# Shaping a nanobody against a lipoyl-binding domain

The target is a lipoyl-binding domain-containing protein from unclassified Ignavibacteria.

Target sequence: MNEVYVSINGKEKVVQFINGNKVLVEGKEFQFDLSKDNEYHYFLRLDKKTFNITKVAKDKNKIAILTKGNYFECIVRSKLEINAETILAHSEKSRHKEDVVSPMPGMVLKIQKKENEEIVIGESVLILEAMKMENEVTSPFSGLLKKIYVQENTPVEKGSKLFRIE

Starting nanobody, numbered sequentially along the chain: EVQLAESGGGLVEPGGSLRLSCAASGRTFGITRMGWGRQAPGKQRELVATITRLGITNYVDSVKGRFTISRDNAKNTVYLQMNSLKPEDTAVYYCNAALPIEIGLRRLSWGQGTQVTVSS

A model of the two together, with the target as the first chain:
């Protein structure tokens, strides 16, 4: 079984690997060649089109890439992972609502968005000073910025709720 | 590590123009957004303008229509054209770059700054 499910901006695509050189994407066949230049850079050829891909982050089954000036945050899952998540969704109410928490202790320097604003995946919501460096905390999902739990110039700890996307 | 080198600051009369440049070097792969901030004496640093790799710009209201940010992705260089300068624009101008470090988190790198003084 060589199926993977890729979620981009809430839309899923089915990718099937037929053999070492072919892939089906939503039923359309492409011949591909993937070369790894280093741990961050890849060169992909799909039929006659080429793509330079930069892997800018990875956390388990989530991957962030940059290609042709576009930034994508993707979730990649196997068929088994999809089935397991479906079972969990039935036991956890069907609508996904998520609090974004601080990944580290720090100080909220600036809140850049307002409650009830529409947010696109990857948009910066606030600036966190942590380890004496400024970090943009971005939304992991597209949706409505339903709640902001923090105020500017206040400290937070690892795991503190920052904001909620619905 | 990303190093950011600003240039183009100086002394200019009100109504004058300056063009700032900032070149990124070192580990520049993955830089998604570049921009400029400024800090006047006794004030907090404020973001002035940003530009994405696709050329999408954003400006603070106080500079809209007077400042133009642009970017050369091949050179990893960002520019700030500052026209119709006012004494209120006097500040140290800092270049920044945003690098994703994990899903949901981007580290901001700042340069050393270049002084812009608008004075008669």
């Amino acid at each position: 079984m060589n199926e993977v499910y890729v979620s981009i901006n809430g839309k899923e695509k089915v990718v099937q690997f037929i053999n070492g050189n072919k892939v089906l994407v939503e039923g359309k066949e492409f011949q591909f060649d993937l070369s790894k230049d280093n741990e961050y850079h890849y060169f992909l050829r799909l039929d006659k089109k080429t793509f330079n891909i930069t892997k800018v982050a990875k956390d388990k089954n989530k991957i962030a890439i940059l290609t042709k000036g576009n930034y994508f945050e993707c979730i990649v899952r196997s068929k088994l992972e999809i089935n397991a998540e479906t079972i969990l969704a039935h036991s956890e109410k069907s609508r996904h609502k998520e609090d974004v928490v601080s990944p580290m202790p720090g100080m909220v320097l600036k809140i850049q968005k307002k409650e009830n604003e529409e947010i696109v995946i990857g948009e910066s919501v606030l600036i966190l000073e942590a380890m004496k460096m400024e970090n943009e905390v971005t939304s992991p999902f597209s949706g409505l910025l339903k709640k902001i739990y923090v105020q500017e110039n206040t400290p937070v700890e690892k795991g503190s709720k920052l904001f909620r996307i619905e | 590590e990303v190093q950011l080198a600003e240039s183009g600051g100086g002394l200019v009369e009100p109504g004058g123009s300056l063009r700032l440049s900032c070149a990124a070097s070192g580990r520049t792969f993955g830089i998604t957004r570049m921009g400029w901030g400024r800090q006047a004496p006794g004030k907090q640093r404020e973001l002035v303008a940003t530009i994405t790799r696709l050329g999408i710009t954003n400006y603070v209201d106080s500079v809209k229509g007077r400042f133009t940010i642009s970017r050369d992705n091949a050179k990893n260089t960002v520019y700030l054209q500052m026209n119709s300068l006012k004494p209120e624009d006097t500040a140290v101008y800092y270049c920044n770059a945003a690098l994703p470090i994990e899903i949901g988190l981007r580290r901001l790198s700042w340069g050393q700054g270049t002084q812009v003084t608008v004075s008669s």

All structures and binding effects here are computed, not measured.

## CDR3 and the target strand around E136

The first trial is R106S, in the binder's CDR3. R106 pairs its backbone with target E136, forms a salt bridge to the same residue, hydrogen-bonds to the backbone of G122 and rests against T138. With R106S, the binder is predicted to hold the target far less firmly. No reliable placement emerges, probably because serine lacks arginine's reach. The starting design remains the baseline.

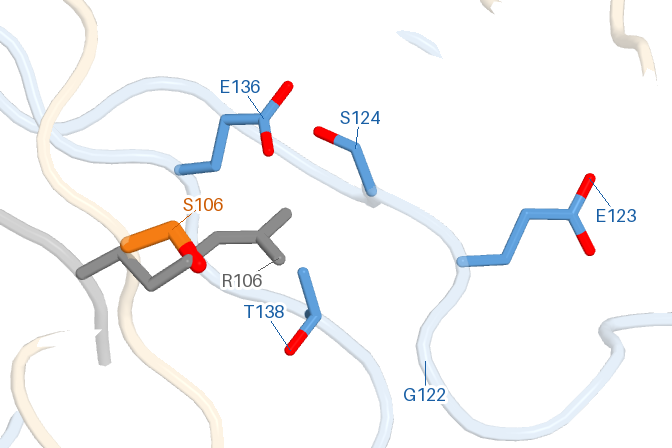
R106S near target G122, E136 and T138, with the old side chain gray, the new one orange and target residues blue. Throughout, dashed lines are the polar contacts of just the one model drawn; the discussion ignores those that don't recur across predictions.

Next comes L105H/R106V/L108F. Binder L105 lies against target P103, N135 and V137, while L108, beyond the arginine, touches E134 and E136 and pairs backbones with E134. The variant is dropped, with much worse predicted binding. Its position on the target is uncertain. Losing R106 might be enough, but the changes cannot be separated.

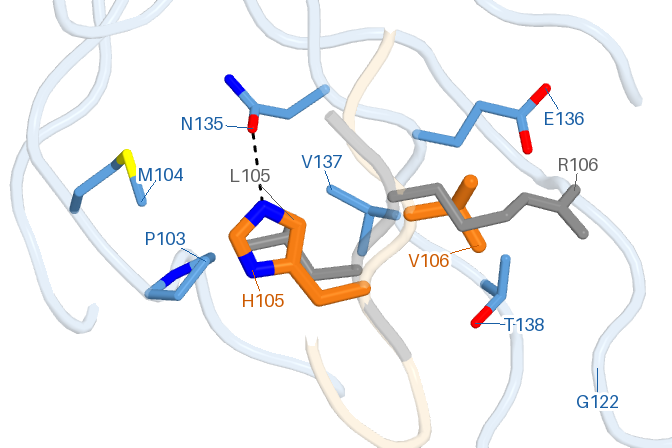
L105H and R106V near target P103, N135, E136 and V137.

## The surface around target V56 and Y71

P100E replaces a CDR3 proline that sits against target V56 and Y71. The predicted effect on binding is about neutral, and the baseline stays. The glutamate finds no lasting contact, the binder shifts, and its I103 leaves target K62, I63 and A64. These losses do not explain the even result.

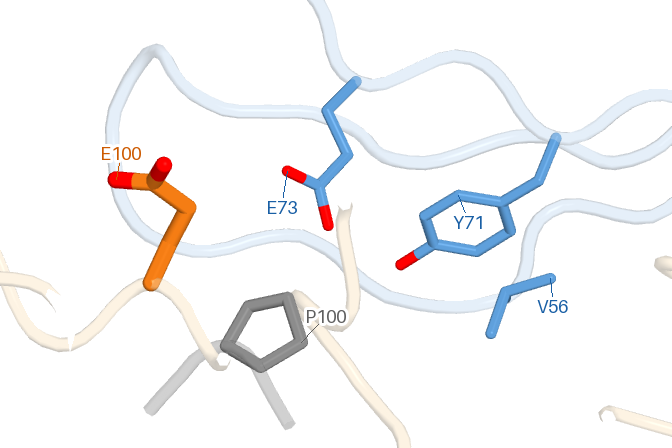
P100E near target V56, Y71 and E73.

P100V changes the same proline. Predicted affinity stands above that of the baseline, so V100 is carried forward. The valine touches target Y71, and in later models V56 too. A branched nonpolar side chain plausibly suits this patch, though no added contact accounts for the gain.

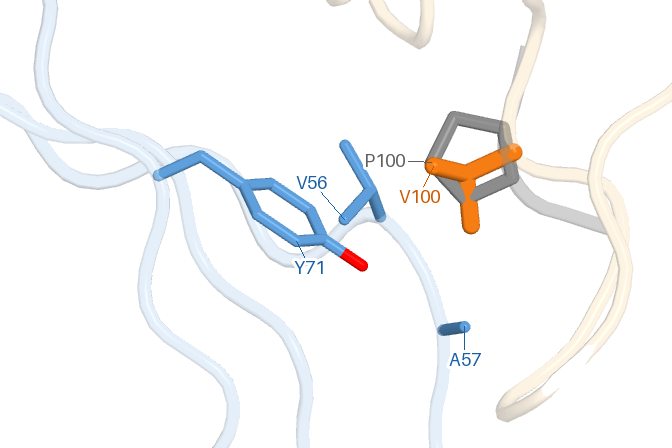
P100V near target V56, A57 and Y71.

G30S changes a CDR1 glycine that only grazes target V56. It makes for an essentially unchanged binder in the prediction and is not kept. Serine is just as peripheral, and a new contact between binder R53 and target G69 brings no evident benefit.

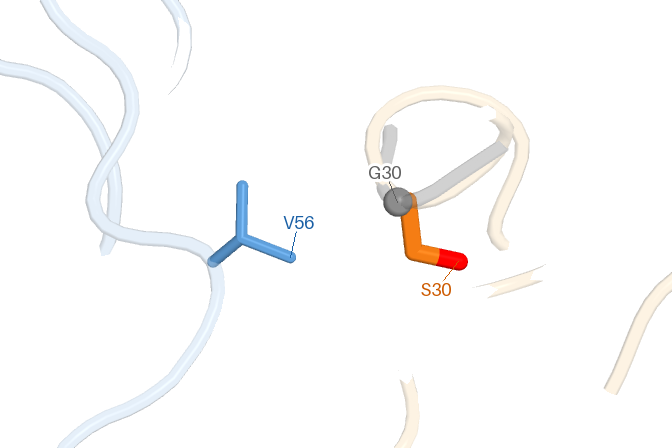
G30S beside target V56.

## CDR1 and CDR3 at target Y40, E136 and T138

In F29H/G104L/R106Y, the outgoing F29 lies against target Y40, T54 and V56, G104 makes backbone hydrogen bonds with T138, and R106 bridges G122 and E136. The prediction is a steep decline from the baseline. The complex cannot be modelled with confidence, so no single change can be blamed, though the arginine is again missing.

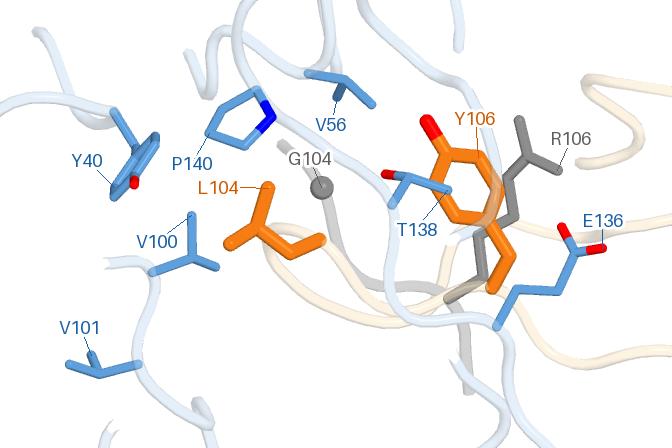
R106Y and G104L near target E136, T138 and P140.

R106H changes only that arginine, with its links to target G122, E136 and T138. With histidine there, the binder is expected to hold the target much less firmly. Again there is no dependable pose. Histidine is shorter and mostly uncharged at neutral pH, so hydrogen-bonding ability alone is apparently not enough.

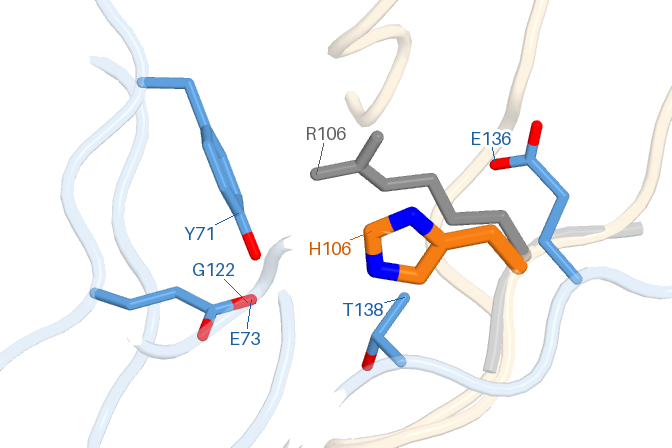
R106H near target G122, E136 and T138.

R33L replaces a CDR1 arginine that forms a salt bridge with target E136. This variant is dropped too, as its predicted binding is far worse. It has no convincing placement. Leucine cannot pair with a carboxylate, which suggests that the positive charge helps locate the binder.

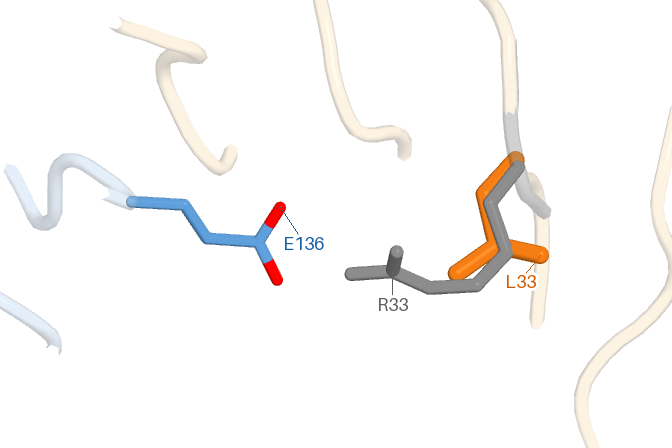
R33L beside target E136.

## The binder's loops, from target K62 to P103

T32I/L54G/I103M involves every CDR. Binder T32 touches target Y71, L54 brushes N70, and I103 lies across A57, D59, K62, I63 and A64. The predicted effect is favorable, and the combination becomes the baseline. I32 now reaches L66 as well as Y71, G54 sits lightly by G69, and M103 meets K62 and E73. Extra nonpolar contact from isoleucine could help, as could room freed by glycine, but the credit belongs to the set.

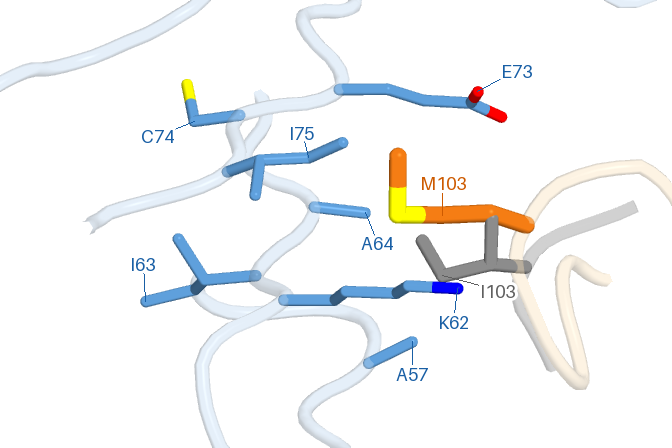
I103M near target K62, I63, A64 and E73.

R106S returns on this baseline, where the arginine still engages target G122, T138 and the E136 backbone but shows no salt bridge. Predicted affinity falls far below the baseline's, and the placement is again unreliable. The arginine therefore seems to offer more than that salt bridge, perhaps its reach to G122.

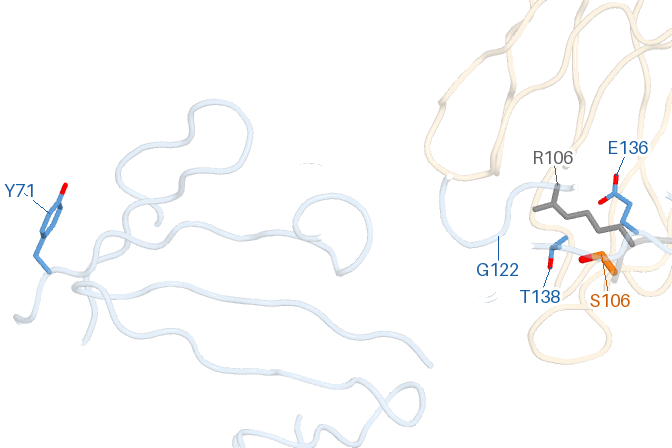
R106S near target Y71, G122, E136 and T138.

E102M replaces a CDR3 glutamate that scarcely meets target P103. It makes for a better predicted binder and joins the baseline. Methionine settles against the proline, while a salt bridge between binder R45 and target E134 disappears. A flexible nonpolar chain likely suits the proline ring better than a carboxylate does.

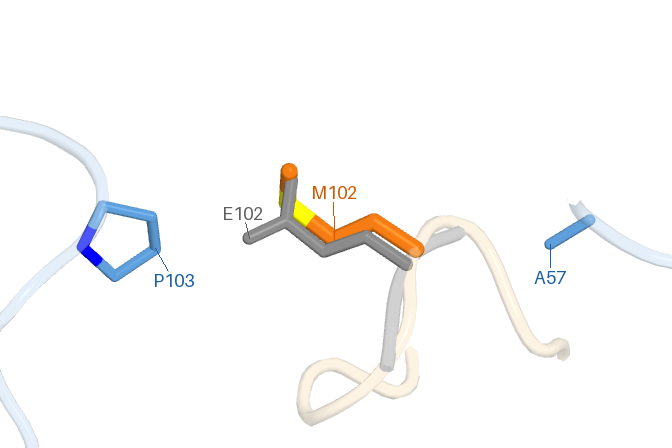
E102M near target A57 and P103.

N58K changes a CDR2 residue with no persistent target contact. The prediction shows no real departure from the baseline, which stays. Lysine finds no partner either, as expected for a position away from the interface.

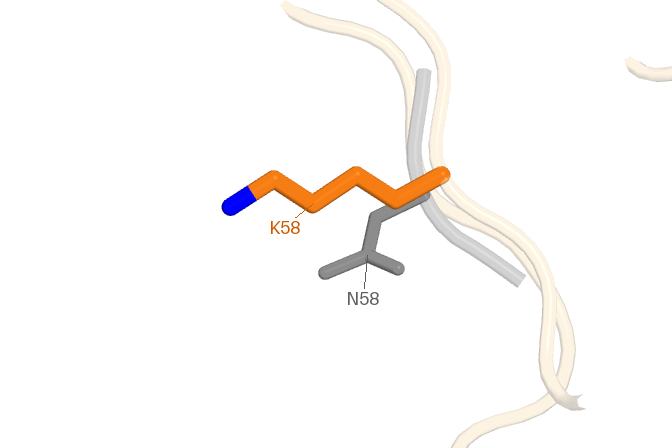
N58K, with no target residue close enough to be drawn.

## CDR3 and its neighbors between target K62 and T138

M103L/L105V/L108G alters a run of nonpolar CDR3 residues. M103 touches target K62, I63 and E73; L105 touches P103, M104, N135 and V137; and L108 lies along E134 and E136. With these changes, the binder is predicted to hold the target far less firmly. L103 spreads over more of the target, but V105 loses M104 and V137, and G108 keeps only a faint touch on E134, without the backbone pairing. Shrinking the original leucines probably loosens the loop, although neither is tested alone.

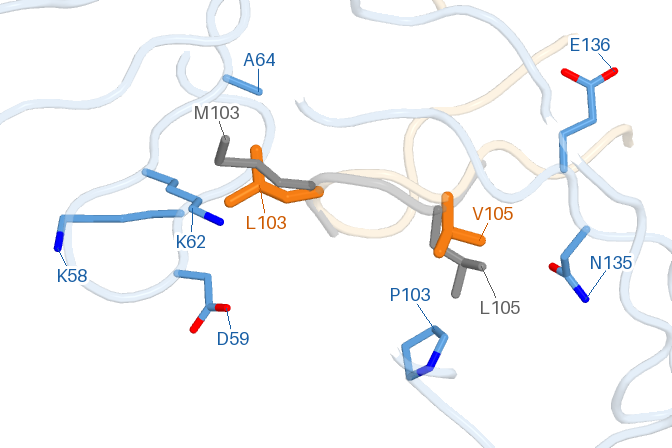
M103L and L105V near target K62, A64, P103 and N135.

In I32F/R53Y/G104D, the outgoing I32 contacts target L66 and Y71, R53 contacts L66 and G69, and G104 bonds to T138. The variant is dropped for much worse predicted binding. Both new aromatic residues miss L66, while D104 keeps the T138 bonds and touches P140. The binder shifts, pulling its F29 off target Y40 and T54 and its V100 off V56. The rings may fit poorly near L66.

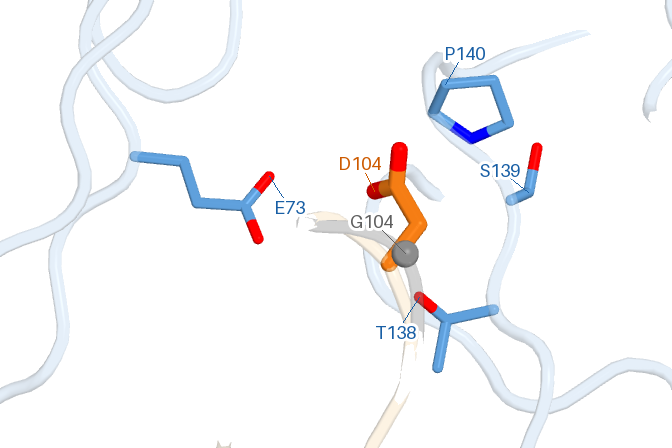
G104D near target E73, T138, S139 and P140.

G104D alone tests the glycine that bonds to target T138. Its predicted effect is unfavorable, though milder than that of the combination. The backbone bonds survive and binder M103 gains target A64, but M102 loses target P103. A side chain here may nudge the loop out of its preferred shape.

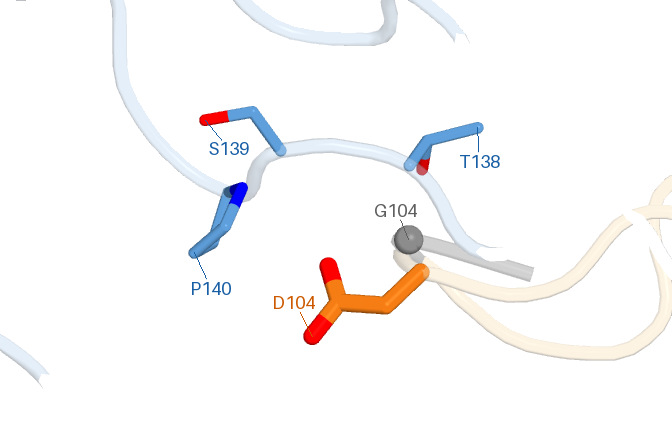
G104D near target T138, S139 and P140.

R33K/M103I/R106Y changes the arginine paired with target E136, the methionine beside K62, I63 and E73, and the arginine reaching G122. Predicted affinity stands far below the baseline's. K33 preserves the salt bridge, and I103 keeps the methionine's contacts and adds A64. Y106 retains the E136 backbone pairing and T138 contact but hydrogen-bonds to E73 instead of G122. Given the earlier trials, losing R106 is the leading suspect, though it is not isolated here.

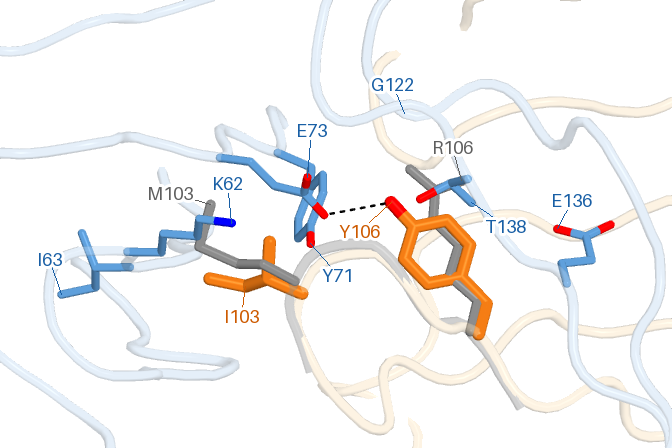
R106Y and M103I near target K62, E73, G122, E136 and T138.

F29I/R53M/M103F replaces residues lying against target Y40, T54 and V56 (F29), L66 and G69 (R53), and K62, I63 and E73 (M103). It makes for about the same binder in the prediction, so the baseline stays. I29 keeps only Y40, M53 preserves the arginine's contacts, and F103 extends to A57, K58, D59 and A64. Gains and losses may cancel, or these positions may simply be tolerant.

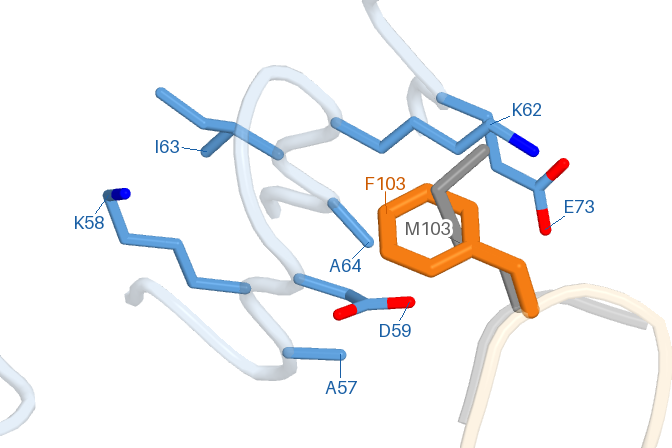
M103F near target A57, D59, K62, A64 and E73.

## The whole interface

The best design carries T32I/L54G/P100V/E102M/I103M. It is predicted to bind far better than the starting nanobody, with moderate confidence in the modelled interface. In this model, binder G54 also forms a backbone hydrogen bond with target G69.

Final sequence: EVQLAESGGGLVEPGGSLRLSCAASGRTFGIIRMGWGRQAPGKQRELVATITRGGITNYVDSVKGRFTISRDNAKNTVYLQMNSLKPEDTAVYYCNAALVIMMGLRRLSWGQGTQVTVSS

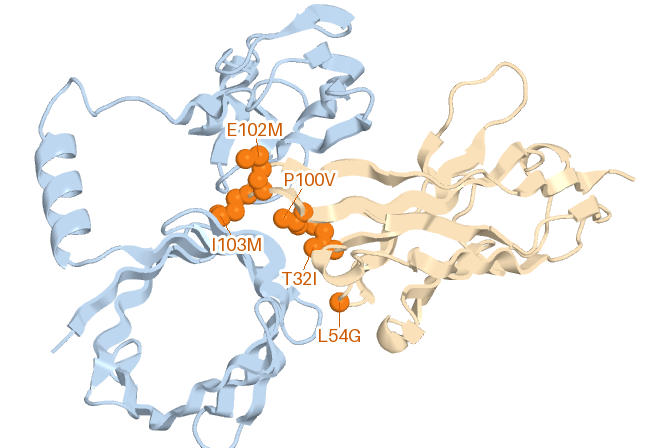
The final complex, with the target pale blue, the binder pale orange and side chains that differ from the start as orange spheres.

The predictions favor a CDR3 laid along the target strand, with binder G104, R106 and L108 pairing backbones with target T138, E136 and E134. They favor arginine at 106, since every variant without it fares far worse, along with glycine at 104 and a positive charge at 33 facing E136. Leucines at 105 and 108 look worth keeping, on evidence from combined changes. Binder R107 (against target M133 and N135) and W110 (bonded to E134) contribute contacts but are untested.

Around this core, the predictions favor moderately sized nonpolar side chains: valine at 100 by target V56 and Y71, methionine at 102 by target P103, and, as a set, I32, G54 and M103. Binder positions 30 and 58 show no gain from the changes tried. The predictions argue against neutralizing R33, placing aspartate at 104 and, less certainly, putting aromatic rings at both 32 and 53. They also give no reason to chase wider contact at binder position 103, which never coincides with an improvement.